User: I have an antibody Fv designed against a regulatory protein from Gammaproteobacteria.

Target: MTLSNLLDLVGVPKVASLCGISQRAVYKWRKSNSLPRTEYTDETNYSVVLSEALNGEYSADFIKEIGKPIKN

Starting design: VH: QVQLVQSGAEVKKPGASVKVSCKASGYTFTNYYMHWVRQAPGQGLEWMGTIDPKSGMPNYAQKFQGRVSMTRDTSTSTVYMELSSLRYEDTAVYYCARDEDSLYGPSGPYITLAIGYWGQGTLVTVSS VL: QSVLTQPASVSGSPGQSITISCTGTSSDVGDLEFVSWYQQHPGKAPKLMIYEVNKRPSGVSSRFSGSKSGNTASLTISGLQAEDEADYYCFSPTDFDEDVFGGGTKLTVL

Co-folded model of the target and the binder:
Amino acid sequence: MTLSNLLDLVGVPKVASLCGISQRAVYKWRKSNSLPRTEYTDETNYSVVLSEALNGEYSADFIKEIGKPIKN
Amino acid sequence: QVQLVQSGAEVKKPGASVKVSCKASGYTFTNYYMHWVRQAPGQGLEWMGTIDPKSGMPNYAQKFQGRVSMTRDTSTSTVYMELSSLRYEDTAVYYCARDEDSLYGPSGPYITLAIGYWGQGTLVTVSS
Amino acid sequence: QSVLTQPASVSGSPGQSITISCTGTSSDVGDLEFVSWYQQHPGKAPKLMIYEVNKRPSGVSSRFSGSKSGNTASLTISGLQAEDEADYYCFSPTDFDEDVFGGGTKLTVL
Repeated sequence: MTLSNLLDLVGVPKVASLCGISQRAVYKWRKSNSLPRTEYTDETNYSVVLSEALNGEYSADFIKEIGKPIKN
Repeated sequence: QVQLVQSGAEVKKPGASVKVSCKASGYTFTNYYMHWVRQAPGQGLEWMGTIDPKSGMPNYAQKFQGRVSMTRDTSTSTVYMELSSLRYEDTAVYYCARDEDSLYGPSGPYITLAIGYWGQGTLVTVSS
Repeated sequence: QSVLTQPASVSGSPGQSITISCTGTSSDVGDLEFVSWYQQHPGKAPKLMIYEVNKRPSGVSSRFSGSKSGNTASLTISGLQAEDEADYYCFSPTDFDEDVFGGGTKLTVL
């Protein structure tokens, strides 16, 4: 499971609506396969919102891990 | 052929509002985000926000939140930017500018997050 | 909102190569994965020269190239010509669903 696939599973318009951001921003996450820095400083809770959109099938912690920016 | 044609120059007094129009042609209007960017005389480019012409949903730079309104009319393929409570420092050329690539369409999310096409600019002068 | 820092001016002679830098904080603009570059001549609208770090739109000379390292993107112009004298801006989305321009760099061809 990748973040990009998870975003497609929820649906980009629905992700944007639920997270309160533009679809353009969701496509940026999809293309980079990562959540924004603010998710890892706990300024935002997008991983919780996405977990709830999938009825808890993937935990917020799991989503946060697969969305972590690649450091290499 | 992509064209973005903006309304003409305006002179406004401090405290007034201005509404700049940008008429698009040569492409599917609702498939591309539109940016508004301004440039004060002798200064750099400043991003003001975007509008999704399909939904009408705007997204504003924090600096302009509360003073700017971005709207569109799909029947005329036109976007609008209105700036209220004008100050002298709002004197600038205001550009509409279209995203390089479509967010919507058969290719799905093929996105560069770059600006590909610019209007000619609209000079707004705030003067007493 | 994050800041993209560019040198105020750079200069070069015809035929030389020059590089314009664009440095942001890694906290807000990431590693500049989506950076684009714009050329602006006096009195004209900007023109897209480079997108996604190093890709050229159709019709842009191969003399223009882009790169990045860490939180710094670079625009390189080889074979400098008089017509390259212009202002150059970098541009990037941020982690706050806002976009930002660098402060701009005036290129002078001497």

How does it sit?

Model: The structures and binding outcomes here are all computed, not measured. Numbering is sequential along each chain.

The antibody covers a largely helical, positively charged patch. Heavy-chain CDR-H3 lies across the target's Q23, R24 and Y27, while light-chain loops reach from its S22 to T38. Salt bridges join the target's R24 to D99 of both chains, and its K28, K31 and R37 to light-chain D95, E52 and D28, respectively.

User: What does F to Y at position 96 of the light chain do?

Model: F96, in CDR-L3, rests against the target's T38. The change is predicted to boost binding and is kept. Tyrosine preserves that contact and hydrogen bonds to the target's R37 and E43, so its hydroxyl probably makes good use of the polar surroundings.

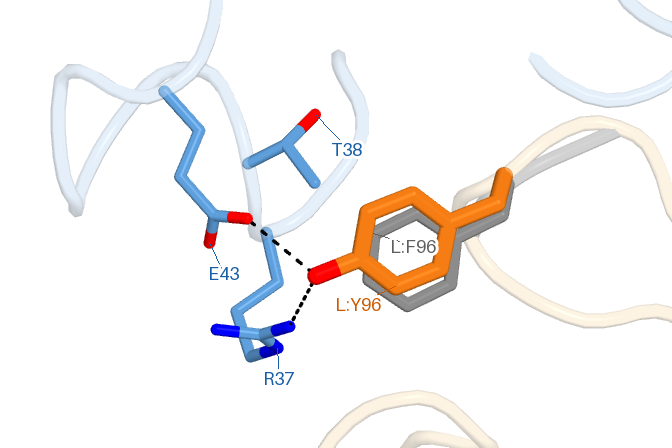
Light-chain F to Y at position 96 beside the target's R37, T38 and E43, with the old side chain gray, the new one orange and target residues blue. These views use one predicted model apiece and draw its polar contacts as dashes; some don't hold up in repeat predictions, and the text doesn't count them.

User: And light-chain G to S at position 30?

Model: G30, in CDR-L1, has no lasting target contact. The predicted effect is positive, so this becomes the best design so far. Serine nestles against the target's R37, which may outweigh the losses: light-chain S27 and D28 give up a hydrogen bond and a salt bridge to R37, and light-chain D95 its bridge to the target's K28.

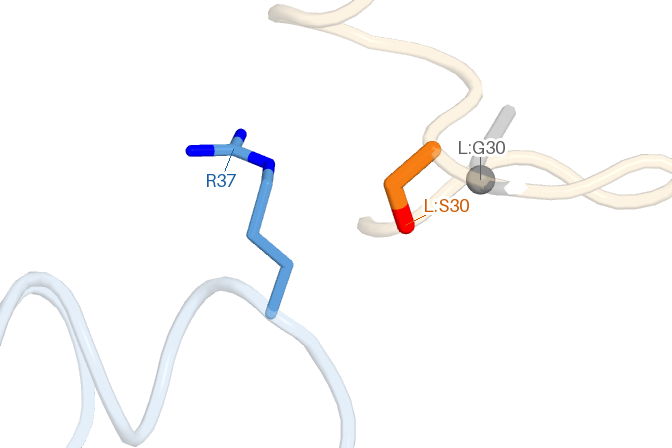
Light-chain G to S at position 30, with the target's R37.

User: What about light-chain P to S at position 93?

Model: This CDR-L3 proline leans on the target's K28. Replacing it is predicted to diminish binding, and it stays. Serine hydrogen bonds to K28, and heavy-chain D101 gains a salt bridge to the target's R24, but heavy-chain Y104 leaves the target's Q23. Proline may help hold the loops in position.

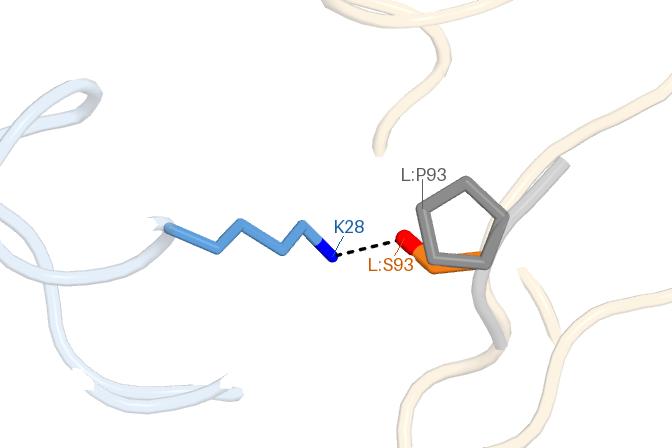
Light-chain P to S at position 93, with the target's K28.

User: How does light-chain D to W at position 99 fare?

Model: D99, in CDR-L3, forms a salt bridge with the target's R24. The predicted effect is strongly negative, so the change is dropped. Tryptophan lies against R24 but cannot balance its charge, which likely matters more than the added surface.

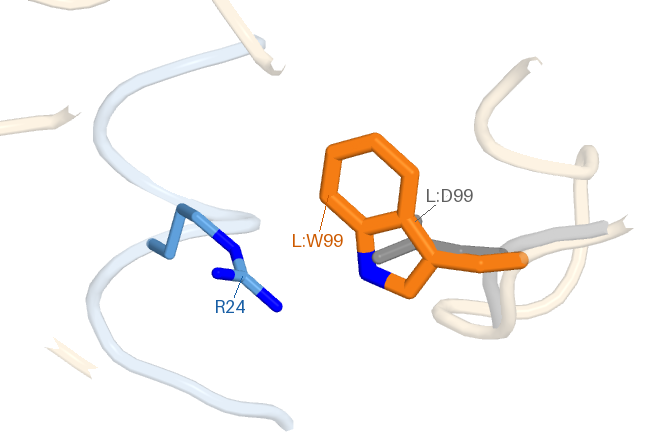
Light-chain D to W at position 99, with the target's R24.

User: Suppose we make light-chain P to T at position 93.

Model: Again the proline starts against the target's K28. Threonine is predicted to diminish binding sharply and is discarded. It still touches K28, and heavy-chain contacts with the target's R24 grow, so contacts don't explain the drop. Its branched side chain may fit the loop poorly.

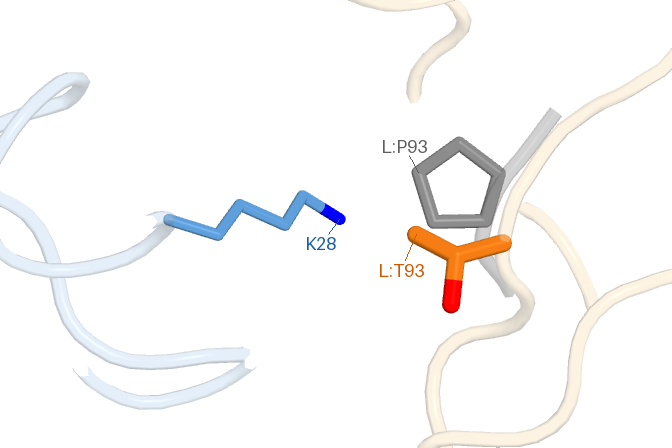
Light-chain P to T at position 93, with the target's K28.

User: What happens with light-chain D to N at position 95?

Model: In the best design so far, this CDR-L3 aspartate pairs with the target's R37. The predicted effect is negative, so it remains. Asparagine only grazes the target's P36, R37 and T38, and light-chain S27 and Y96 lose hydrogen bonds to R37. The charge probably holds that arginine in place for its other partners.

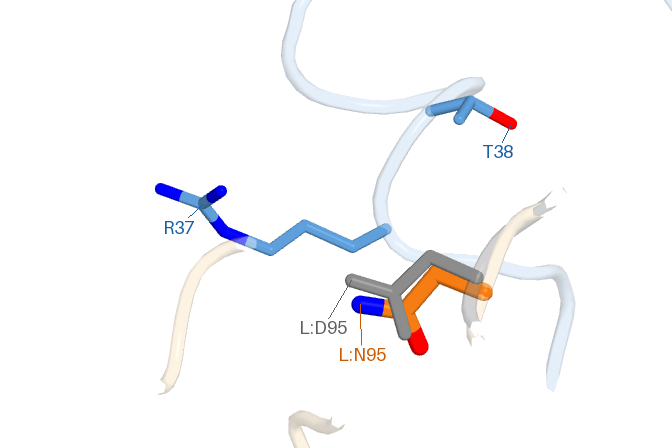
Light-chain D to N at position 95, with the target's R37 and T38.

User: And heavy-chain L to Q at position 103?

Model: L103, in CDR-H3, sits against the target's Y27. This change is predicted to diminish binding and is left out. Glutamine hardly reaches the target's R24 or Y27, suggesting that the aromatic ring prefers a nonpolar neighbour.

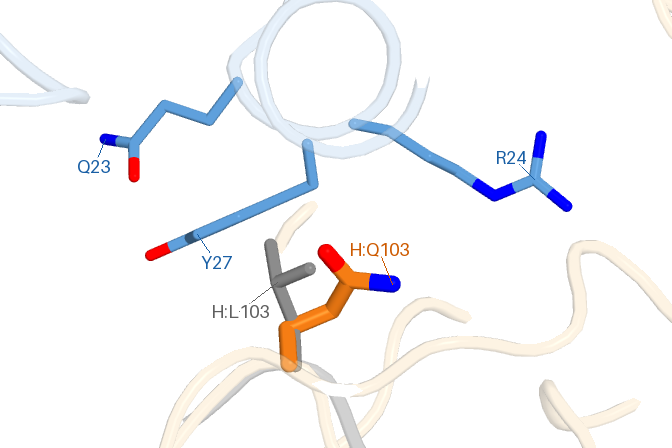
Heavy-chain L to Q at position 103, with the target's Q23, R24 and Y27.

User: What about heavy-chain P to I at position 109?

Model: P109, in the same loop, also touches the target's Y27. The predicted effect is neutral, and proline stays. Isoleucine merely brushes the target's K31, so the proline's contact seems dispensable.

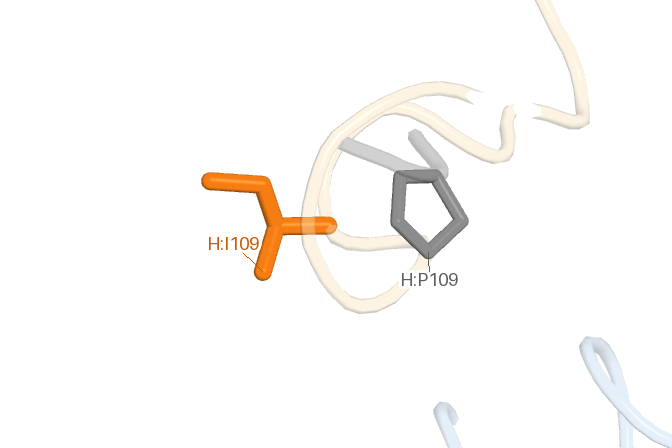
Heavy-chain P to I at position 109, with the old binder laid onto the new pose and no target residue near enough to draw.

User: What does light-chain F to L at position 34 do?

Model: F34, in CDR-L1, lies along the target's K28 and K31. Leucine is predicted to diminish binding greatly and is not adopted. It scarcely meets either lysine, and heavy-chain L113 loses K28 too. The broad ring likely supports the lysines' long carbon chains in a way leucine cannot.

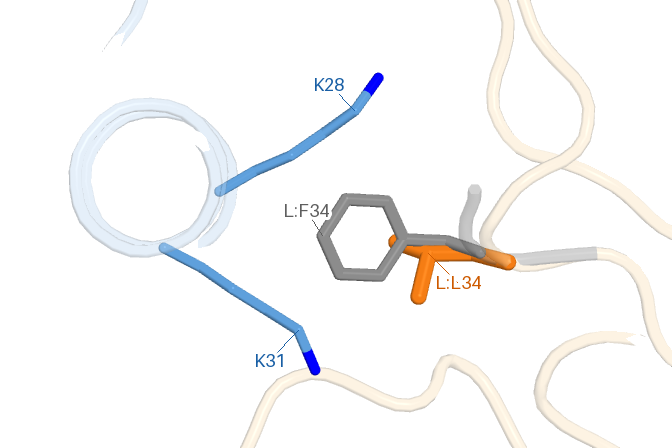
Light-chain F to L at position 34, with the target's K28 and K31.

User: This round combines heavy-chain L to F at position 103 with light-chain S to G at position 30, P to S at position 93 and Y to N at position 96. What happens?

Model: The old residues touch the target's Y27, R37 and K28, respectively, with light-chain Y96 engaging its R37, T38 and E43. The predicted effect is strongly negative, and none is kept. Heavy-chain F103 and light-chain S93 retain their partners, but light-chain G30 loses contact and N96 forfeits the tyrosine's hydrogen bonds. Undoing the earlier gains plausibly contributes, though no single change can be blamed.

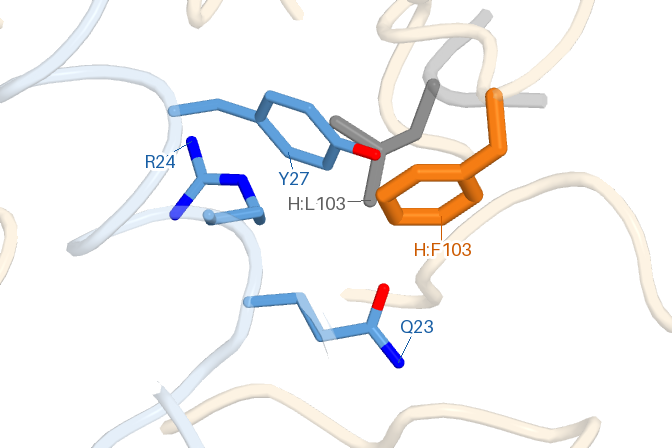
Heavy-chain L to F at position 103, with the target's Q23, R24 and Y27.

User: And light-chain D to Y at position 28?

Model: By now D28, in CDR-L1, only skims the target's R37. Predicted binding is essentially unchanged, so aspartate remains. Tyrosine is just as loosely engaged, suggesting that this position has become peripheral.

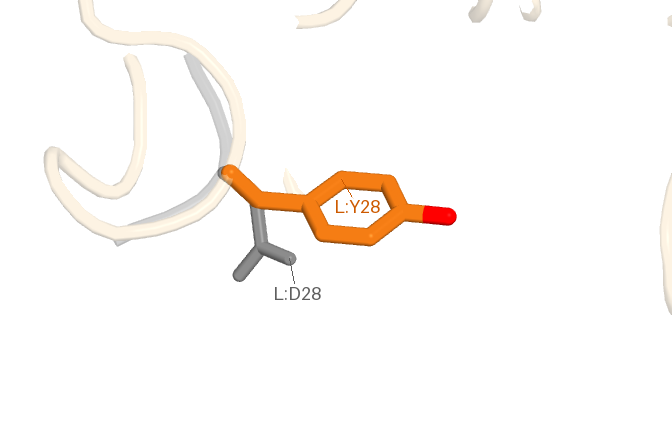
Light-chain D to Y at position 28, with no target residue near enough to draw.

User: How about light-chain S to E at position 30?

Model: S30 rests against the target's R37. The change is predicted to diminish binding, so serine stays. Despite its complementary charge, glutamate finds no stable partner. The spot seems to suit a short side chain, with glycine offering too little and glutamate too much.

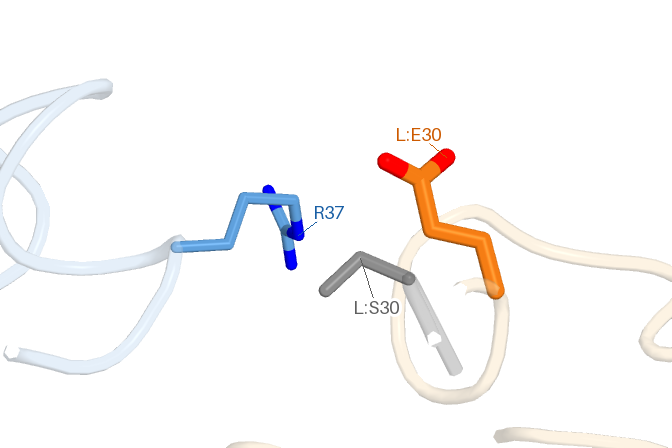
Light-chain S to E at position 30, with the target's R37.

User: This round combines heavy-chain G to P at position 108 and L to F at position 113 with light-chain P to S at position 93 and D to E at position 99. What happens?

Model: In CDR-H3, G108 has no lasting contact and L113 touches the target's R24 and K28. Light-chain P93 meets the same K28, and light-chain D99 pairs with R24. Together the changes are predicted to boost binding, and all carry forward.

Heavy-chain F113 spreads across the target's R24, Y27, K28 and K31, with a backbone hydrogen bond to R24, while heavy-chain P108 just grazes the target's R30. Light-chain E99 bridges both R24 and K28, S93 hydrogen bonds to K28, and E33 now meets the target's S32. The larger ring and longer acid may both help, but credit cannot be divided. Light-chain S93 was unfavourable alone, so it either depends on its companions or is offset by them.

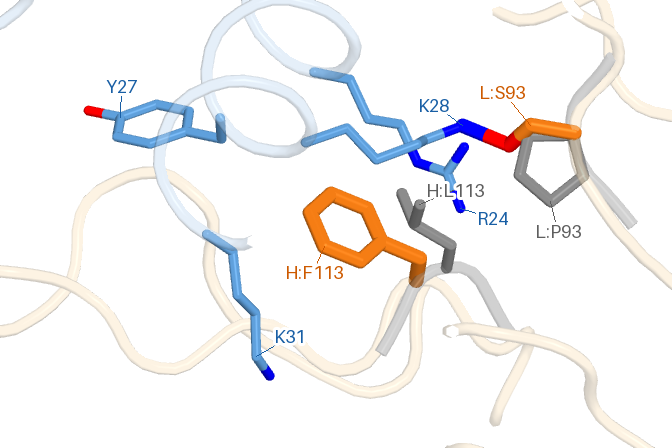
Heavy-chain L to F at position 113 and light-chain P to S at position 93, with the target's R24, Y27, K28 and K31.

User: What about heavy-chain N to T at position 59?

Model: N59, in CDR-H2, makes no consistent target contact. The predicted effect is negligible, and asparagine stays. Threonine comes only faintly into contact with the target's S22, probably too little to matter.

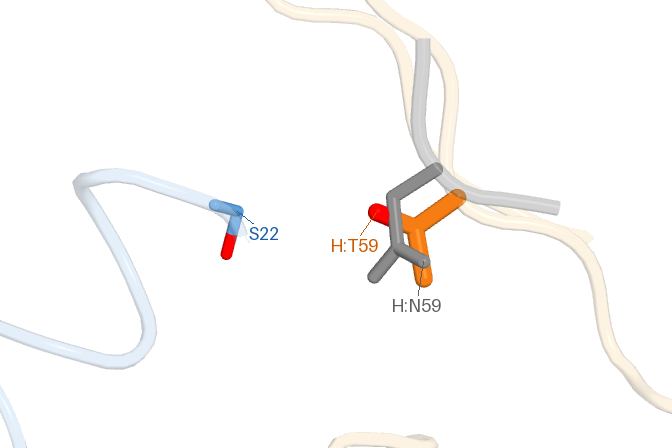
Heavy-chain N to T at position 59, with the target's S22.

User: And light-chain S to Y at position 93?

Model: S93 touches and hydrogen bonds to the target's K28. The predicted effect is strongly negative, so serine remains. Tyrosine presses against the target's A25 and K28 without that bond, and heavy-chain F113 loses its hydrogen bond to the target's R24 and its contact with Y27. Although light-chain D31 gains a salt bridge to K28, the ring probably crowds this area.

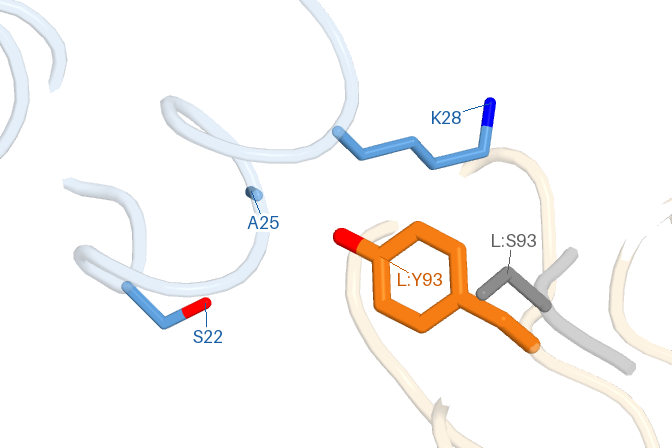
Light-chain S to Y at position 93, with the target's S22, A25 and K28.

User: Which design comes out best overall?

Model: The one with heavy-chain P108 and F113 and light-chain S30, S93, Y96 and E99. It is predicted to bind far better than the start, with a confidently modelled interface.

Final design: VH: QVQLVQSGAEVKKPGASVKVSCKASGYTFTNYYMHWVRQAPGQGLEWMGTIDPKSGMPNYAQKFQGRVSMTRDTSTSTVYMELSSLRYEDTAVYYCARDEDSLYGPSPPYITFAIGYWGQGTLVTVSS VL: QSVLTQPASVSGSPGQSITISCTGTSSDVSDLEFVSWYQQHPGKAPKLMIYEVNKRPSGVSSRFSGSKSGNTASLTISGLQAEDEADYYCFSSTDYDEEVFGGGTKLTVL

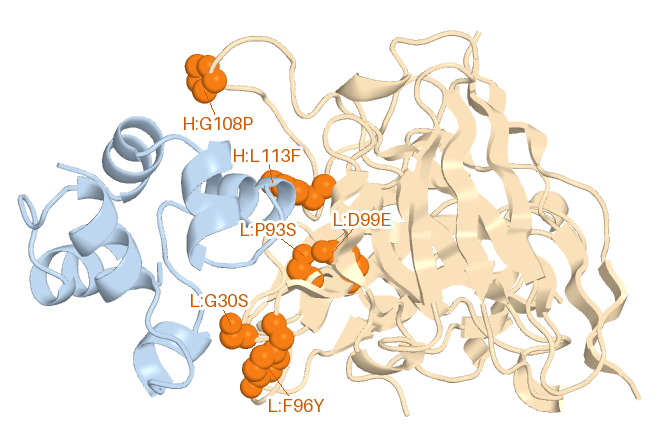
The whole final complex, with the target pale blue, the binder pale orange and side chains that differ from the start as orange spheres.

User: What does this target want from a binder?

Model: The predictions favor well-placed acids for its basic residues: light-chain position 99 facing R24, and also K28 when it is glutamate, and light-chain D95 facing R37. Heavy-chain D99 and light-chain E52 supply further salt bridges, though neither is varied here.

They also favor aromatic and nonpolar cover: light-chain F34 along the target's K28 and K31, heavy-chain L103 against its Y27 and, as part of a combined change, heavy-chain F113 across that helix. Around the target's R37, they prefer light-chain Y96 for its hydroxyl and a small serine at light-chain position 30.

Avoid removing the charge at light-chain position 95 or 99, shrinking light-chain F34, making heavy-chain position 103 polar or lengthening light-chain S30. Light-chain position 93 suits proline, or serine with its accompanying changes, while threonine and tyrosine there are predicted to diminish binding sharply.